The target is an FAD-binding FR-type domain-containing protein from the Terrabacteria group.

Target sequence: MFQILKKTQFSEKVFEFRVHAPRMARKAHAGQFLMVRIDETGERVPFTFANWNAEEGWIEFIFMVVGKTTECLSQLNEGDYIQDVTGPLGKPTEIEGDSVAVVGGGVGLAIAYPVARMLCEQGKNVYVIMGARTKDLVILHEQFDALPLAGLYVTTDDGTMGEKGVVTLPLARLCETDAIDHAFCVGPVPMMKFSAKTCREHKIPIIASLNPIMVDGTGMCGCCRVEVNGETKFACVDGPDFDASAVDWDDLAHRQASYRTEEAESTTRHKEDCACHRK

Starting minibinder sequence: SKKELVEKILEIIENNPNKQEKVLKILKKHGGPIHPDPKIAIKYFQRFLDYVREFIEAEQQLESFFRIQFGGRDVEKLLKDILKDLEEELK

Computed backbone of the complex, before any changes:
């Protein structure tokens, strides 16, 4: 069992947990993920490490309430226990080049932050672009601002913070001025798709972190399947980072839309009747 | 020991590169990898065993890993059953 040391609420549906996990804290790397299971009846949910401290023996993850399992998780408090937490899983993020744009959208900013920090620690020139629909959905701005960045840009769809618009506006300007030689993106699929298109138009390599629906961390169930350069890949084993120019974004978006529709229609009935992770 | 079981399984897989279809059939019997290409599926299982080996000295992590991956199946029993089947079918 894993004790919750600190709980922070960023918004109505966005929370951060700090969890006592000293062995995991010593092995965590930016871009890796962990799996959580609240209790013996709970579903498994993956979260990317938002932060960790090897000496103090804790890890942090940020999550949004999107269903019954994350709702139950959000009701836990400091001093409570999570039954199962396992990791690190997935490949550590590796970005080549010397000047890198890190593009984060929504709760994907929780993934972007440790990546940006790692790149700064490597002595790279790091530009961060934060995207959200509104000012209230921007997370970790203070933490990003404290990093030794070459630039920090905020876009909001409604213009309530920073530049009104989408993340590809400042990204395109960075590409056009030869400010960057590599990019990394993580967030909603449309944001990543258009970030990849922008970078492709300027011949900038871009890595995307894919947020798969995972049942295990070893590729055994196949739920994290993604098509990359015409090949079947599993985000939990082959990723979560992929060459964004090689991802079939339309297949991924279509699969996610079909999955959400079917899940919403069957959620009340199906969760009571099915143990789809029995093996 | 669990470490010895992992090492024996890895050794058998490495020593039988020409029997990947048989290896994959056994792994799938025990809830193993789904990838349609046998070569890739076996690579995924080897990575799973690498996780097991990494977590052996972290018993709480290993127990959580198995509860999450296999719904609380006994680690040692699963590895013994896989090893037994591999030894019987690949002789």

All structures and binding changes here are computed predictions, not measurements.

## Trial 1: A58S and Q69M

Predicted affinity for the A58S/Q69M variant went up sharply, making it the incumbent. In a binder loop, S58 lay against target R23 much as alanine had. On helix 4, Q69 had packed against target D216, whereas methionine only grazed that residue and neighbours including T218. Elsewhere, binder P33 picked up target R44 and binder I40 met target F234, while some backbone hydrogen bonds disappeared. The local contacts don't explain so large a gain, and neither edit can be credited alone.

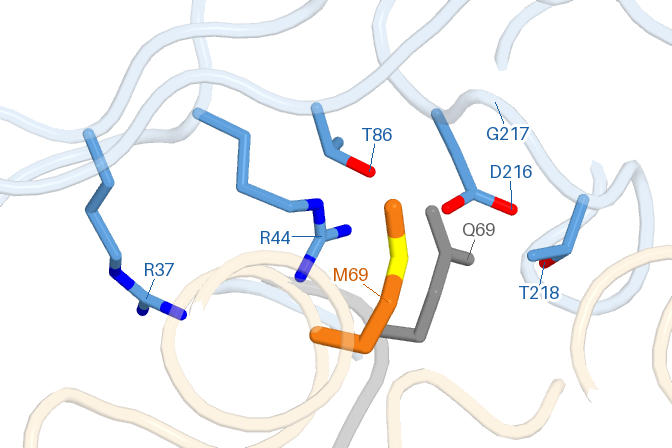
Q69M near target R44, D216 and T218, with the old side chain in gray, the new one in orange and target residues in blue. Throughout, dashed lines are the polar contacts of just the one model drawn; the text counts only contacts that most of the models share.

## Trial 2: H35F and Q61F

Predicted binding with H35F and Q61F worsened greatly. The binder's loop residue H35 had touched target C221 and made a backbone hydrogen bond with M220; phenylalanine found no lasting partner. On helix 4, Q61 had hydrogen-bonded to target R23, which a phenylalanine side chain cannot do, and F61 merely skimmed target T86, G87 and L89. The binder also shifted, plausibly because these polar contacts had helped position it.

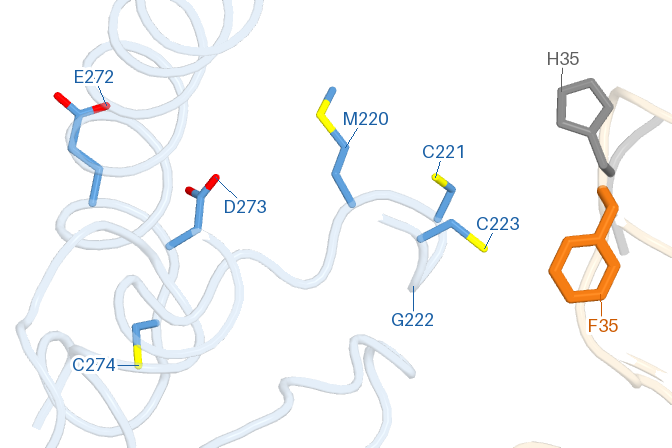
H35F beside target M220, C221 and G222.

## Trial 3: E54N and I68L

As for E54N with I68L, predicted binding suffered badly. No reliable bound arrangement emerged, so the new contacts are unknown. E54, on helix 3, had only brushed target K27. I68, on helix 4, had nestled among target M35, R37, R44 and D84 to T86. Leucine is just as hydrophobic but branches farther from the backbone, so a shape mismatch is a reasonable suspect, though E54N may have contributed.

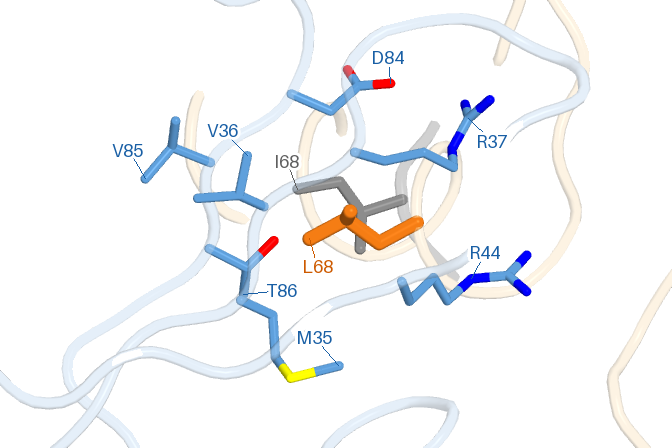
I68L among target M35, R37, R44 and D84 to T86.

## Trial 4: F45K, Q61E and R73E

With F45K, Q61E and R73E, predicted binding went up, and all three were carried into the new incumbent. E61 still packed against target R23 and now formed salt bridges with R23 and K27. In the loop after helix 4, R73 had hardly reached target E40; E73 packed against it, paired with target R37 and hydrogen-bonded to Q83. On helix 3, F45K gave up just a faint contact with target M220. Placing acids opposite basic target residues probably drove the gain.

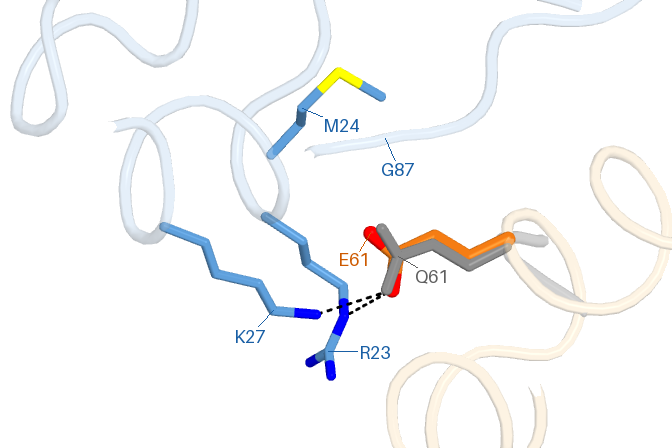
Q61E facing target R23 and K27.

## Trial 5: Y51L, F55Q and E61R

Predicted affinity for the Y51L/F55Q/E61R variant fell steeply. On helix 3, L51 still touched target L89 but lacked tyrosine's hydrogen bond to the G90 backbone. F55 had covered target G87 and L89, while the polar Q55 barely reached T86. R61 replaced the salt bridges with a positive charge close to target K27. Lost packing, a lost hydrogen bond and charge repulsion could each have contributed.

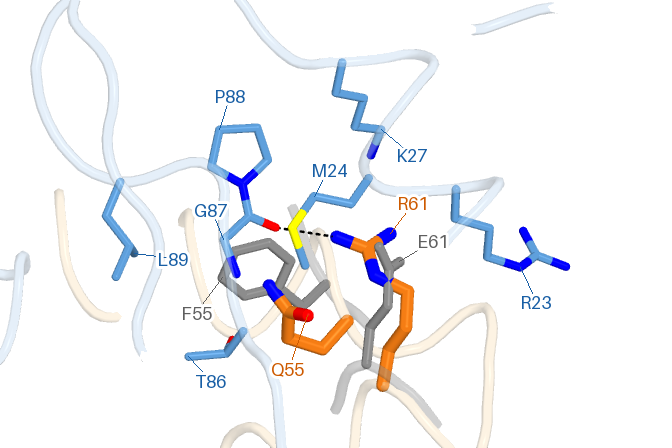
E61R and F55Q near target R23, K27, G87 and L89.

## Trial 6: E57D, E61A and R67Y

Modelled binding with E57D, E61A and R67Y was far worse, and no trustworthy placement of the binder was found. The loop residue E57 had been marginal, just brushing target R23. The helix 4 edits removed more: alanine cannot keep E61's salt bridges to target R23 and K27, nor tyrosine R67's bridge to target D84. Losing those charge pairs together is the likeliest explanation.

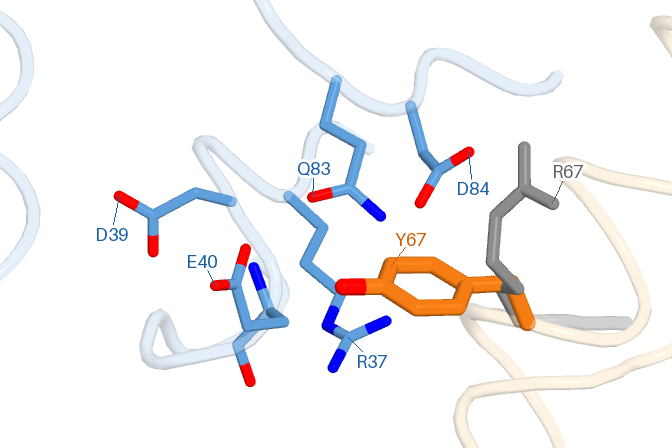
R67Y, overlaid on the incumbent's pose, near target R37, E40 and D84.

## Trial 7: P36H and S64N

In the case of P36H and S64N, predicted binding was essentially unaffected, and the incumbent stayed. Binder loop position 36 made no consistent contact with either side chain. On helix 4, S64 had packed against target F2 and D84 and hydrogen-bonded to D84; asparagine kept only F2. Binder Q60 also let go of target M1 and F2. These contacts therefore appear fairly dispensable.

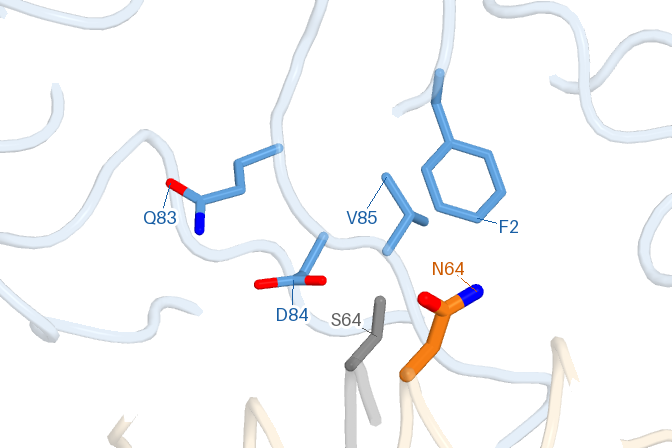
S64N beside target F2 and D84.

## Trial 8: F55M and E73A

After F55M and E73A, predicted binding went down. Methionine is hydrophobic, but it did not reproduce the binder ring's packing on target G87 and L89, and only skimmed R23 and T86. A73 lost the glutamate's contacts with target R37, E40 and Q83. Either loss could account for the drop.

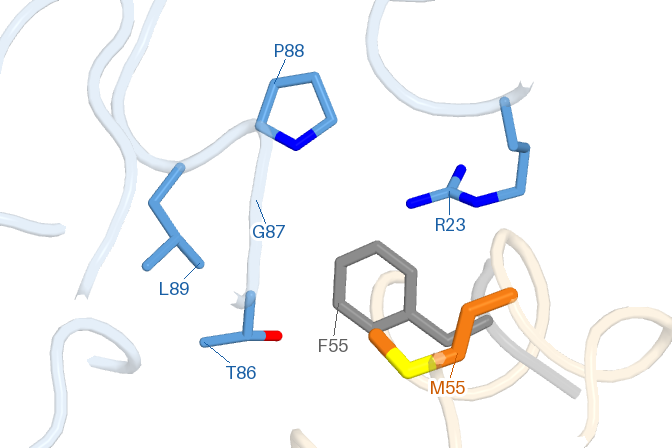
F55M near target R23, G87 and L89.

## Trial 9: Y44L and E61Q

Predicted affinity for the Y44L/E61Q variant dropped a long way. On helix 3, Y44 had packed against target V237 and D238 and hydrogen-bonded to D238. Leucine kept V237 and added G219 but lost D238. Meanwhile, the neutral Q61 could not form salt bridges and scarcely touched target R23. Glutamine is nearly the same shape as glutamate, which points to charge mattering here, although Y44L clouds the comparison.

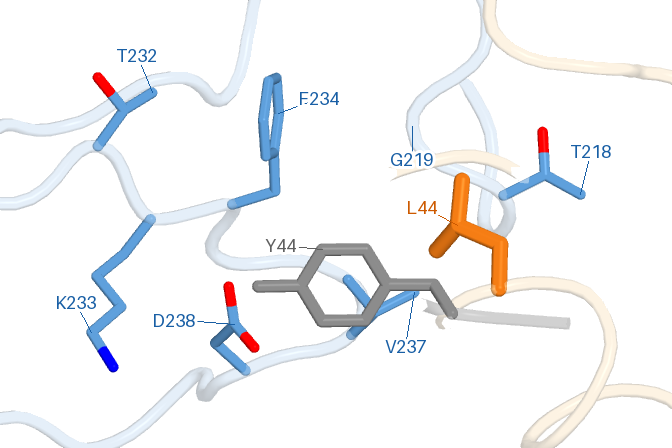
Y44L near target G219, V237 and D238.

## Trial 10: H35Y, R47W and F55S

Computed binding with H35Y, R47W and F55S worsened. Binder H35 had no stable contact in the current incumbent, whereas tyrosine reached target G219 and the T218 backbone. On helix 3, W47 packed on target L89, ending arginine's like-charge approach to K91 but also its hydrogen bond to the V237 backbone. The small S55 left target G87 and L89. The binder shifted, and its Y51 traded target G90 for T86 and G87. The new contacts apparently did not make up for the old.

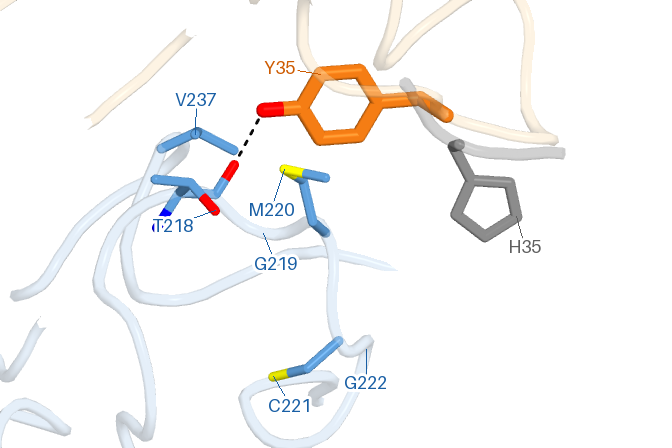
H35Y beside target T218, G219 and M220.

## Trial 11: P33D and F65I

When it came to P33D and F65I, predicted binding suffered. The binder's loop proline had barely met target M220. Aspartate gained a salt bridge with target R44, packing on V215 and a backbone hydrogen bond with C221, but sat near the like-charged D216. On helix 4, the smaller I65 largely lost phenylalanine's contact with target T86, and binder Y51 again swapped G90 for T86. Repulsion or looser packing may have outweighed the added bonds.

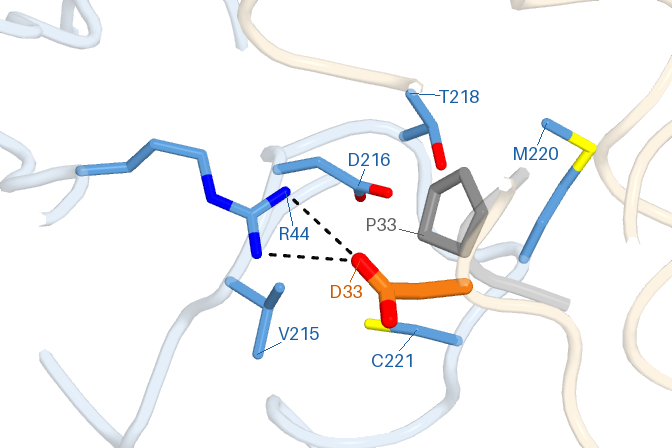
P33D near target R44, D216 and C221.

## Trial 12: Y44I, F55I and R67Y

With Y44I, F55I and R67Y, predicted binding went down heavily and the binder moved. I44 packed on target T218 and V237 but lost D238, and I55 came off target G87 and L89. Y67 touched target D39, E40 and D84 and hydrogen-bonded to the E40 backbone, at the cost of the D84 salt bridge. Binder Y51 also lost its bond to target G90. The variant may simply have surrendered too many positioning contacts at once.

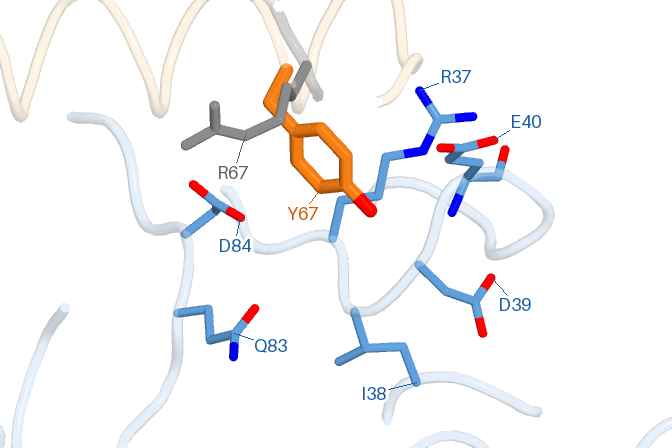
R67Y beside target D39, E40 and D84.

## Trial 13: Y51D, E61Q and E73R

Predicted affinity for the Y51D/E61Q/E73R variant was much lower. The short, charged D51 barely reached target L89, a poor partner for it, and lost the G90 hydrogen bond. Q61 packed on target R23 without salt bridges. R73 did pair with target E40, but gave up R37 and Q83. That replacement charge pair evidently could not rescue the combination.

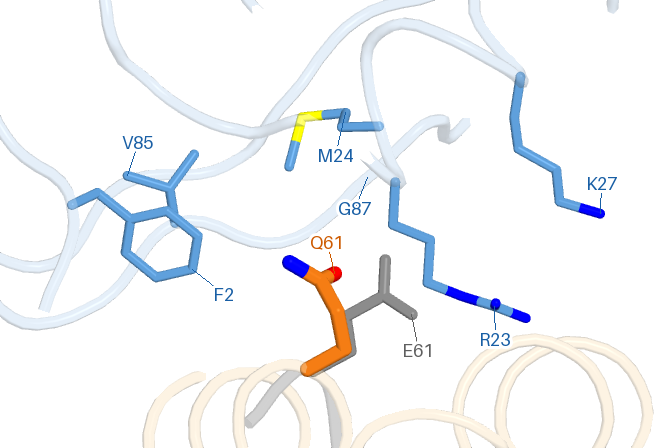
E61Q facing target R23 and K27.

## Trial 14: Y44M and Q46N

Predicted binding with Y44M and Q46N improved, and both edits passed into the incumbent. M44 gave up the hydrogen bond to target D238 and instead packed against G219, F234 and V237. Position 46, also on helix 3, had no regular contact before or after, so methionine is the likelier contributor. Its flexible, unbranched chain may suit this nonpolar patch, and neither L44 nor I44 had packed on F234. Those variants carried other disruptive edits, however, so the comparison is loose.

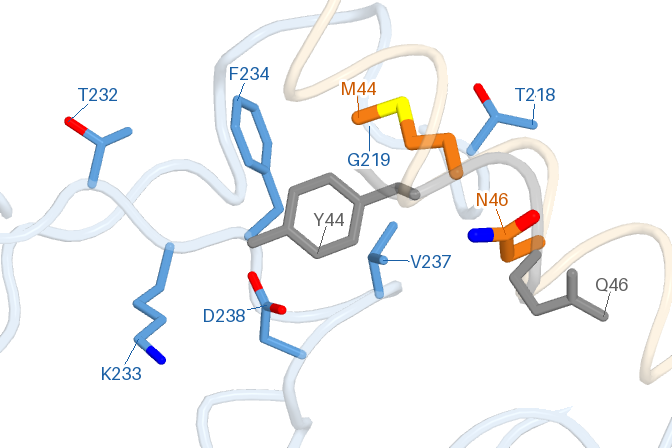
Y44M and Q46N, with target G219, F234, V237 and D238.

## Trial 15: M44R and G71S

As for M44R with G71S, predicted binding suffered greatly. The binder's new arginine kept target V237 but lost G219 and F234, and formed no salt bridge with D238. In the loop after helix 4, G71 had only grazed target R37, while serine hydrogen-bonded to the target's R44. A charged group on the nonpolar patch is a plausible cause, though replacing glycine could also have strained the binder's loop.

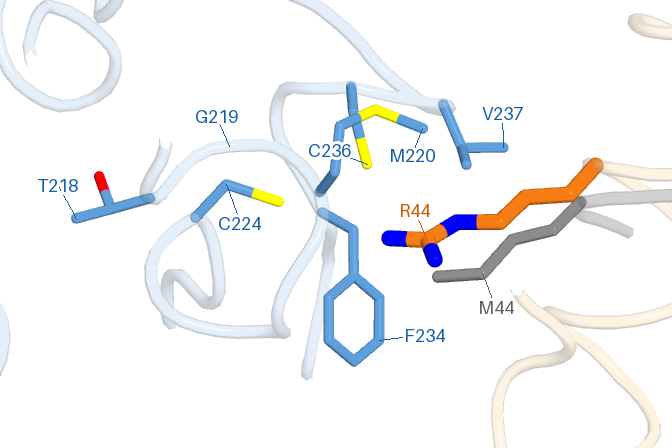
M44R near target G219, F234 and V237.

## Trial 16: P33M, Y51F and M69H

After P33M, Y51F and M69H, predicted binding went down sharply. Binder P33 and M69 had both rested on target T218. M33 instead touched target R44, D216 and C221, while H69 hydrogen-bonded to D216 and T218 and packed on M220. F51 kept target L89 but, lacking a hydroxyl, lost the G90 hydrogen bond. Binder E61 also lost target K27, and binder M44 lost V237. The new contacts seem to have come at the expense of more useful ones.

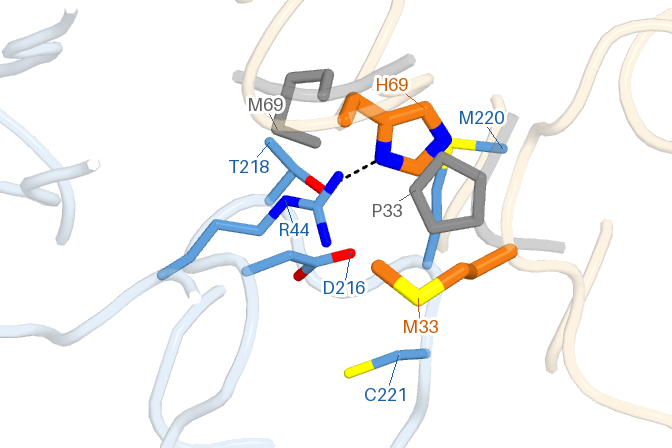
P33M and M69H near target R44, D216, T218 and C221.

## The best design and what the target favors

The best design came from trial 14 and carried Y44M, F45K, Q46N, A58S, Q61E, Q69M and R73E. Its predicted binding was far better than the starting design's, and its interface was modelled with confidence.

Final sequence: SKKELVEKILEIIENNPNKQEKVLKILKKHGGPIHPDPKIAIKMKNRFLDYVREFIESEQELESFFRIMFGGEDVEKLLKDILKDLEEELK

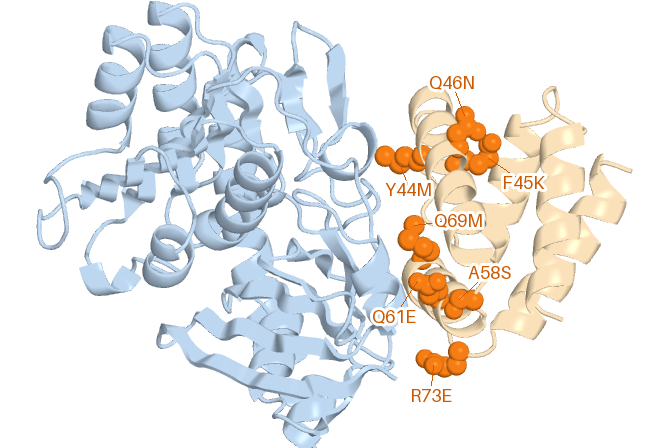
The final complex, with the target in pale blue, the binder in pale orange and side chains changed from the start as orange spheres.

Edits always came in groups, so preferences at single positions remain inferences. On binder helix 3, the predictions favor methionine at 44 against target G219, F234 and V237, tyrosine at 51 to pack on L89 and bond to the G90 backbone, and phenylalanine at 55 over G87 and L89. Every variant that replaced Y51 or F55 fared worse.

On helix 4, they favor phenylalanine at 65 against target T86, isoleucine at 68 among M35, R44 and D84 to T86, and methionine at 69 by T218. Around this packing they favor complementary charges: glutamate at 61 for target R23 and K27, arginine at 67 for D84, and glutamate at loop position 73 for R37. Binder positions 36 and 64 looked more forgiving.

The predictions argue against removing or reversing those charges, shrinking the aromatic side chains, dropping the Y51 hydroxyl or putting a charge at binder position 44. New contacts from binder positions 33 and 35 brought no predicted gain in variants that also disturbed the established interface.